Side-chain requirements for a nanobody against a yeast RNA recognition motif

The surface covered by the binder lay mainly across the β-strands of the RNA recognition motif of Multiple RNA-binding domain-containing protein 1 from Kluyveromyces lactis. It presented exposed phenylalanines, with lysines in the surrounding strands and loops. The binder was a nanobody of 120 residues. All structures and binding changes described here were computed, and none was observed experimentally.

Target sequence: VSIFIKNLNFSTTSQQLTEKFKPFNGFVVAQVKTKPDPKQPGKTLSMGFGFAEFKTKEQANAVISAMEGTILDGHKLQLKLSHR

Starting nanobody: DVQLVESGGGLVQAGGSLGLSCAASGTISRFNEMGWYRQAPGKQREMVATSVIDIPDDYADSAKGRFTISRDNAKNTVYLQMNSLKPEDTAVYYCNYKEFTPGSTDIQYWGQGTQVTVSS

Modelled complex:
């Protein structure tokens, strides 16, 4: 079950998301979505959003309740289930 | 699978306007990116504008201030309004649908492309 994470600072990395969400029960993977940097070939830019995968909907909902509105790299996280 | 049906291309005078439309059908993910890319002869395909629900739209520098992307989520349709068109905007314009898959490669679908020709 995927959690959609938005309002990420463009500097926030997939490793940082992983570290933030890994302590929760049922954690599978976290990822910041990126696009190619048109100004620097071979480099990528954050799209300002990402995902965290959990084993059950109950675990994902618990994470949303605990983490919604918390600060990461100066930005207030916005979380919701990615599939309704 | 997702199918994309593009429309709205054609011939237009420099300084004119043109609207493109792309309707997506099939198994549509809630979290997807839809957008427009273009390819002029002898050039690489490039992003023009993209849209993700609840995320600010993204534009290539060449499109900013002249092109506007919009979405009708009920119809799974994306639009590109192109104003102040220039001959260098001449290209085949492709609709793109990208479905986000955590931890793996995103799934992409492309439209057939629609020719936009801007005459001087």

Residues were numbered sequentially along each chain, without an antibody numbering scheme. In the starting model, the binder's Phe31 (CDR1), Val52 and Ile55 (CDR2), and Phe100 and Pro102 (CDR3) lay over the target's Phe4, Phe49 and Phe51. Binder aspartates paired with nearby target lysines, and the backbone of binder Gly103 formed a hydrogen bond with target Gln31. Each variant was compared with the best design so far, called the parent.

The swap V52W was predicted to impair binding. Val52 had rested against target Phe49, and the much larger indole may not have fitted there. The variant could not be placed reliably on the target, so this remained an inference.

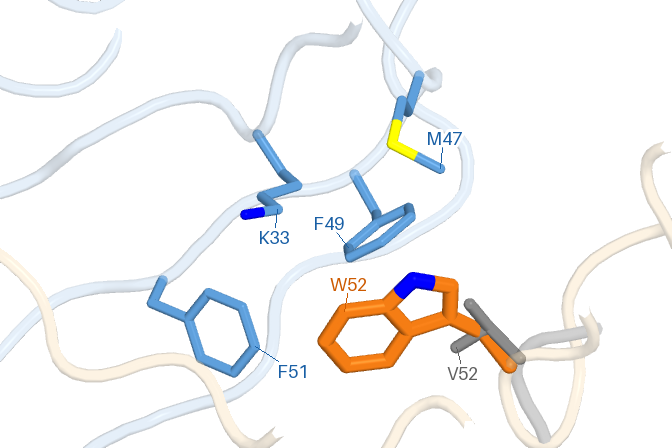
V52W beside target Lys33, Met47, Phe49 and Phe51, with the old side chain in gray, the new one in orange and target residues in blue. Throughout, dashed lines are the polar contacts of just the one model drawn; a bond that most other predictions lack is treated as absent in the text.

Predicted binding was weaker for F31M/D54G. Phe31 had contacted target Phe4, Phe51, Lys80 and Ser82, while Asp54 in CDR2 had formed salt bridges with Lys6 and Lys80. Glycine cannot keep those bridges, but the variant's position was uncertain and the effects of the swaps could not be separated.

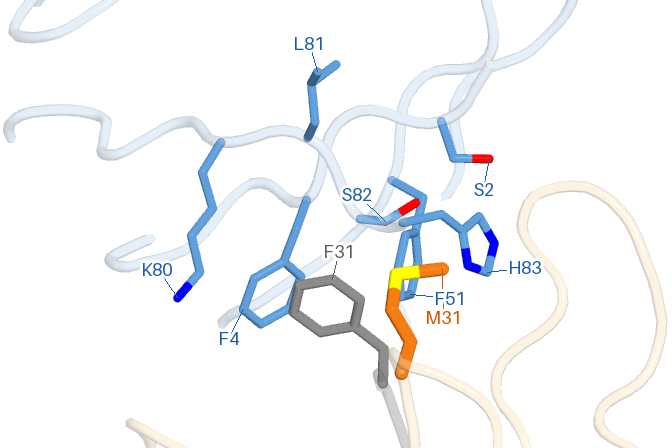
F31M laid onto the parent's pose, near target Phe4, Phe51, Lys80 and Ser82.

F100N was computed to be unfavorable. The ring of Phe100 had lain against target Lys33, Phe49 and Phe51. No dependable pose emerged, but a small polar amide would plausibly cover these largely nonpolar surfaces poorly.

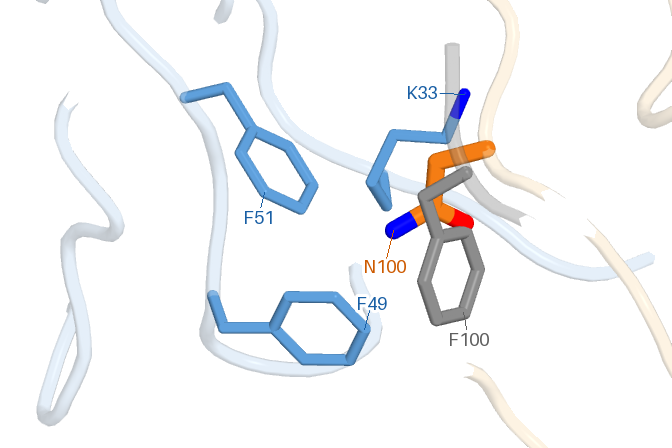
F100N laid onto the parent's pose, with target Lys33, Phe49 and Phe51.

The I55P variant was predicted to bind more weakly. Ile55 had nestled among target Phe4, Lys6 and Phe49. Proline has less reach and constrains the backbone, and either could have disturbed CDR2, although the model left the new arrangement unresolved.

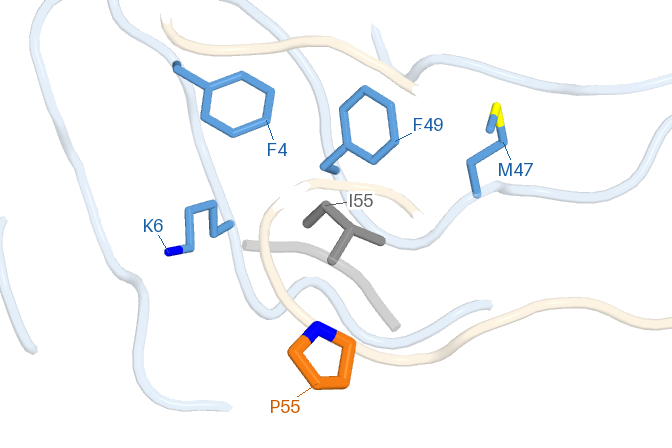
I55P with target Phe4, Lys6, Met47 and Phe49.

Together, E33K/D58G were predicted to destabilize the complex. Binder Glu33 in CDR1 had only grazed target Met47, whereas Asp58 in CDR2 had paired with Lys35. The swaps removed acidic groups and added a positive charge opposite a lysine-rich surface. That may explain the result, but the pose was uncertain and neither swap could be singled out.

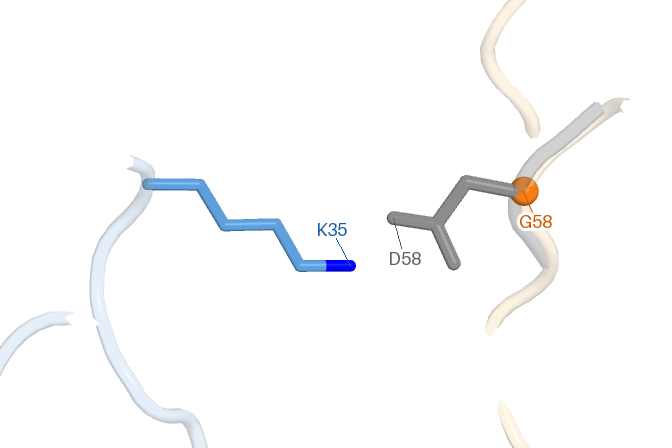
D58G laid onto the parent's pose, next to target Lys35.

D54Y was predicted to impair binding. Tyrosine, like the glycine tried earlier, lacks the charge with which Asp54 had engaged target Lys6 and Lys80. Its own contacts were undetermined, but the isolated swap suggested that the carboxylate mattered.

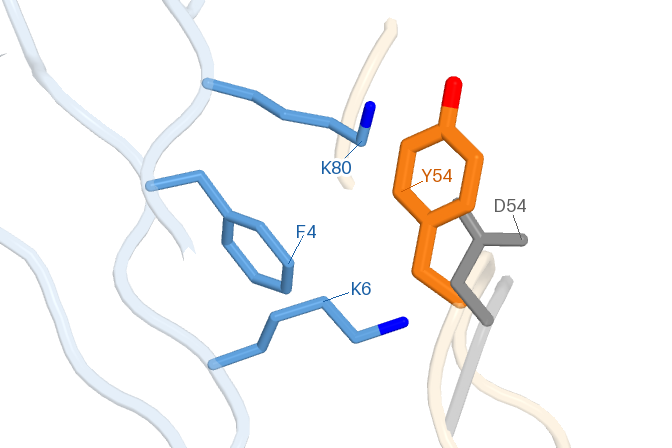
D54Y among target Phe4, Lys6 and Lys80.

With D58L, predicted binding was weaker. Leucine is close to aspartate in shape but cannot form its salt bridge with target Lys35. Although this variant also lacked a reliable pose, loss of that pairing would fit both the leucine and the glycine results.

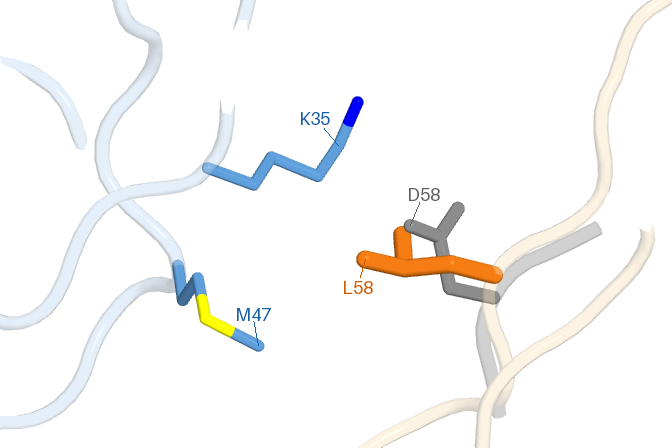
D58L with target Lys35 and Met47.

I53F left predicted binding about the same, and the parent was kept. Ile53 in CDR2 had made only marginal contact with target Phe4, so there may have been little to lose. Where the new ring would sit was unclear.

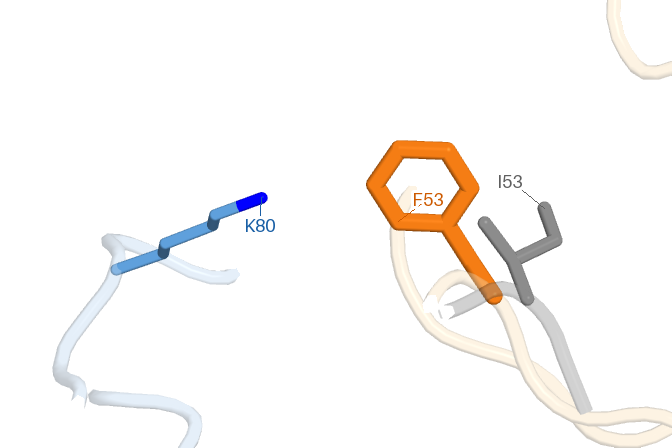
I53F near target Lys80.

S29K/F100L was also computed to be roughly neutral and was not adopted. Ser29 in CDR1 had just brushed target His83, and leucine preserved the hydrophobic character of the side chain facing Phe49 and Phe51. Without a trustworthy pose, this was weak evidence that leucine could replace the ring.

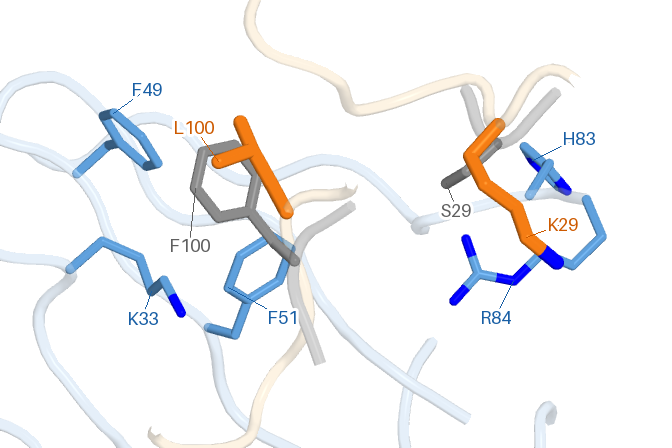
S29K/F100L with target Lys33, Phe49, Phe51, His83 and Arg84.

The I55Y/D106W variant was predicted to bind more weakly. Tyrosine might have crowded the space Ile55 occupied beside target Phe4 and Phe49, and tryptophan could not maintain the salt bridge from Asp106 in CDR3 to target Lys33. The complex was too poorly defined to distinguish these possibilities.

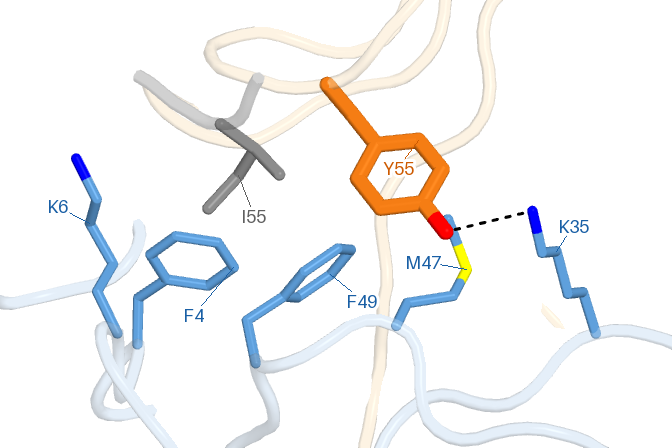
I55Y with target Phe4, Lys6, Lys35, Met47 and Phe49.

E33D was computed to be unfavorable. The swap kept the charge and shortened the side chain by one methylene. The faint contact of binder Glu33 with target Met47 did not explain the result, and the variant gave no reliable geometry.

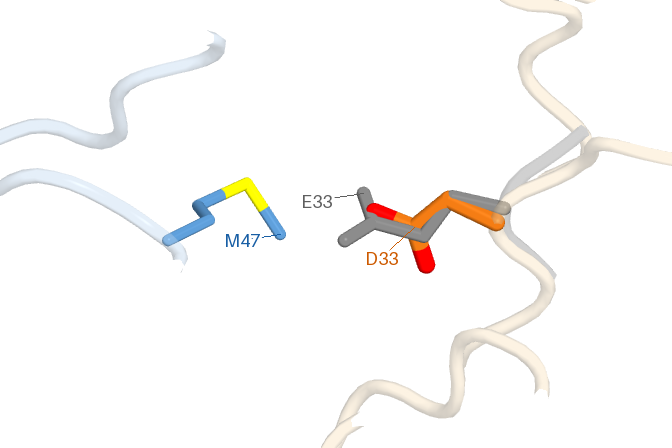
E33D beside target Met47.

Predicted binding was essentially unchanged by F100Y, so Phe100 stayed. Tyrosine retained a ring that could presumably lie against target Lys33, Phe49 and Phe51, though its placement was uncertain.

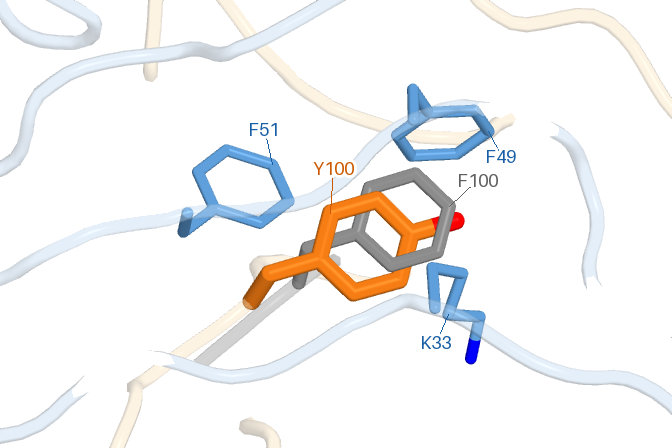
F100Y with target Lys33, Phe49 and Phe51.

P102V was predicted to stabilize the complex greatly, and the variant became the parent. Pro102 had contacted only target Phe51. Valine kept that contact and also reached Val29 and Ala30. The gain probably came from covering more of this nonpolar patch, and release of the proline's backbone constraint may also have helped CDR3 to settle.

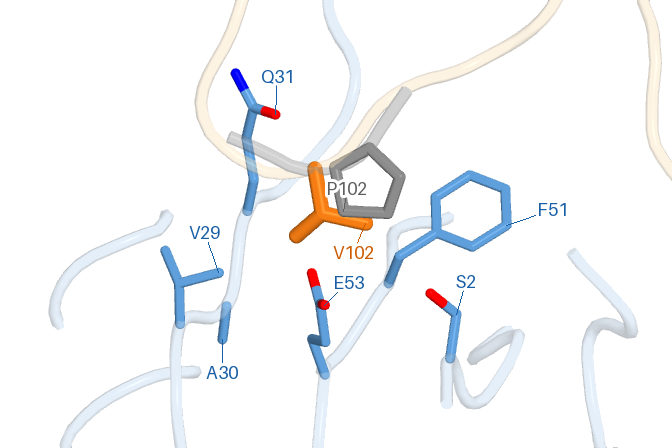
P102V with target Val29, Ala30 and Phe51, and nearby Ser2, Gln31 and Glu53.

On the Val102 background, S29E/F100L was predicted to bind far more weakly. Ser29 had no persistent target contact in this parent, and glutamate only skimmed His83. Leu100 still met Phe49 and Phe51 but lost the ring's contact with Lys33. That loss may have contributed, yet F100L had been part of a neutral variant earlier. Both the accompanying swap and the parent differed, so the decline could not be assigned to leucine alone.

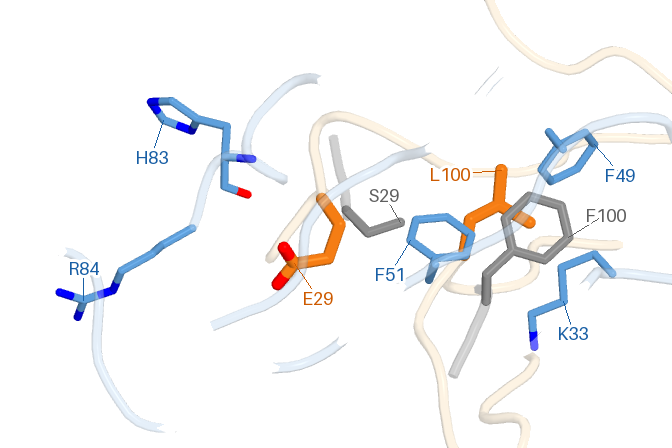
S29E/F100L with target Lys33, Phe49, Phe51, His83 and Arg84.

Predicted binding was much stronger with F31I, which was carried forward. Isoleucine contacted target Phe4, Phe51 and Ser82, just as phenylalanine had in this parent. Nearby, binder Asp54 exchanged a backbone hydrogen bond to Lys6 for a salt bridge with it. The compact, branched side chain may have seated better against the target's rings and let CDR2 adjust. Methionine had been tried here only alongside the loss of Asp54, so it offered no clean comparison.

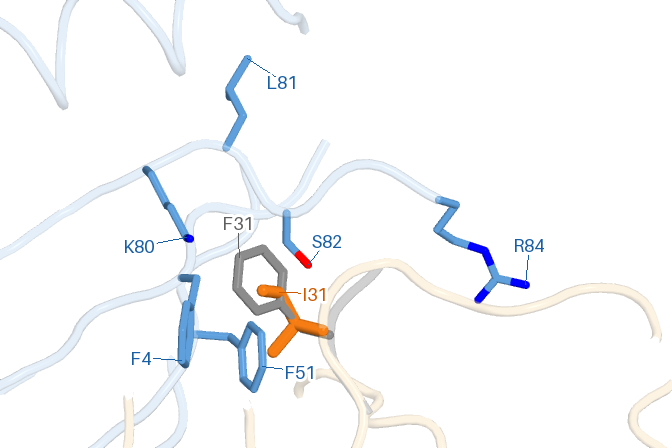
F31I with target Phe4, Phe51, Lys80, Leu81, Ser82 and Arg84.

T101L made no appreciable difference to predicted binding and was not retained. Both threonine and leucine at this CDR3 position formed a backbone hydrogen bond to target Lys33, an interaction that need not depend on the side chain.

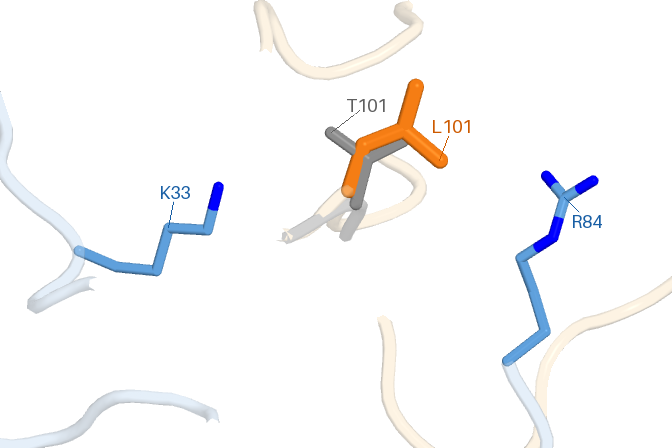
T101L with target Lys33 and Arg84.

I53T/S104R was predicted to improve binding, and both swaps entered the parent. Thr53 touched target Phe4 as lightly as isoleucine had, and Arg104 in CDR3, like serine, stayed at the fringe of Gln31 and Lys33. The contacts did not account for the gain, and neither swap was tested alone.

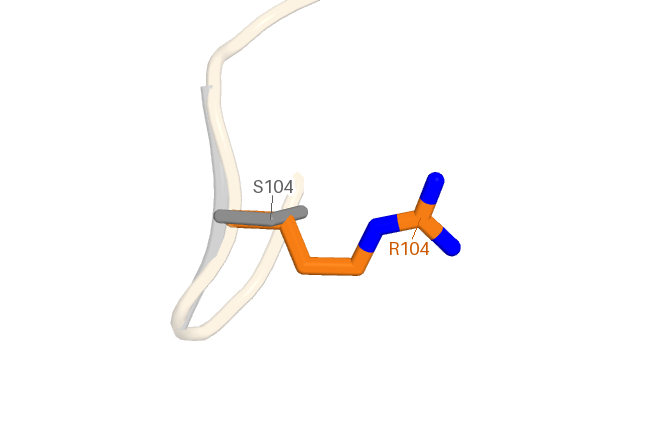
S104R, with no target residue close enough to be drawn.

S29I/I107V was computed to be about neutral, and the parent was kept. Ile29 made fuller contact with target Arg84 than serine had, while position 107 in CDR3 had no lasting target contact with either side chain. An added contact at the rim thus brought no evident net benefit.

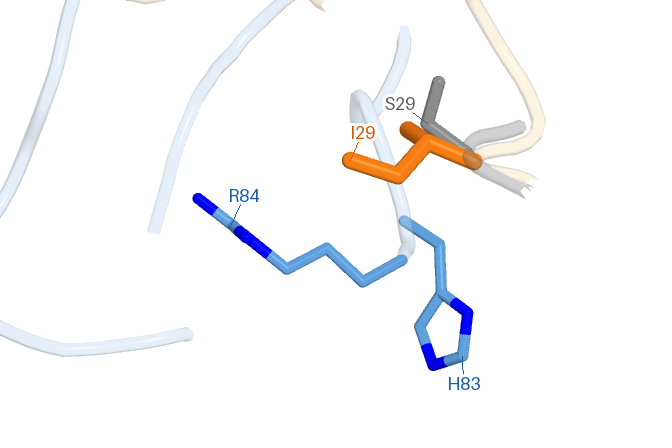
S29I next to target His83 and Arg84.

The best design overall carried F31I/I53T/P102V/S104R. It was predicted to bind far more tightly than the starting nanobody, and its interface was modelled with confidence.

Final nanobody: DVQLVESGGGLVQAGGSLGLSCAASGTISRINEMGWYRQAPGKQREMVATSVTDIPDDYADSAKGRFTISRDNAKNTVYLQMNSLKPEDTAVYYCNYKEFTVGRTDIQYWGQGTQVTVSS

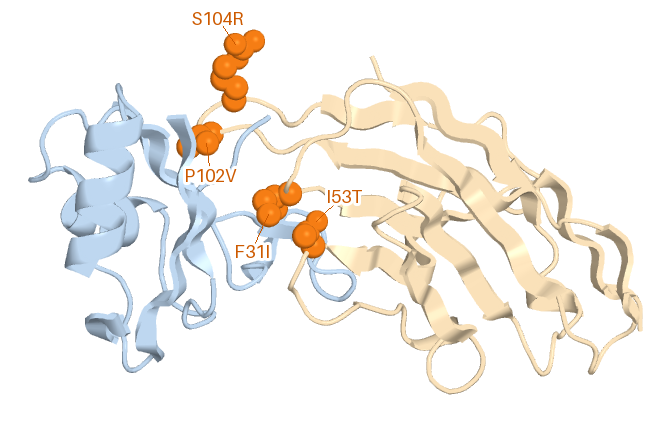
The final complex, with the target in pale blue, the binder in pale orange and the side chains that differ from the start as orange spheres.

Taken together, the predictions favored close hydrophobic coverage of the target's exposed phenylalanines. The largest gains came from β-branched aliphatic residues in the binder: Ile31 against Phe4, Phe51 and Ser82, and Val102 against Val29, Ala30 and Phe51. Val52 and Ile55 completed the cover over Phe49 and Phe4. Position 100 was best left aromatic, spanning Lys33, Phe49 and Phe51, with the evidence for leucine mixed.

Around this core, the predictions favored binder aspartates facing target lysines: Asp54 with Lys6 and Lys80, Asp58 with Lys35 and, on less direct evidence, Asp106 with Lys33. Backbone hydrogen bonds from binder residues 101 and 103 to target Lys33 and Gln31 also held CDR3 in the model. Thr53 and Arg104 were favored as a pair, and binder Arg30 remained close to the like-charged Lys80, an untested possible repulsion. The predictions argued against tryptophan at binder position 52, proline at 55 or 102, asparagine at 100, shortening Glu33 and removing the acidic partners of the lysines, although most of these cautions rested on variants whose poses were uncertain.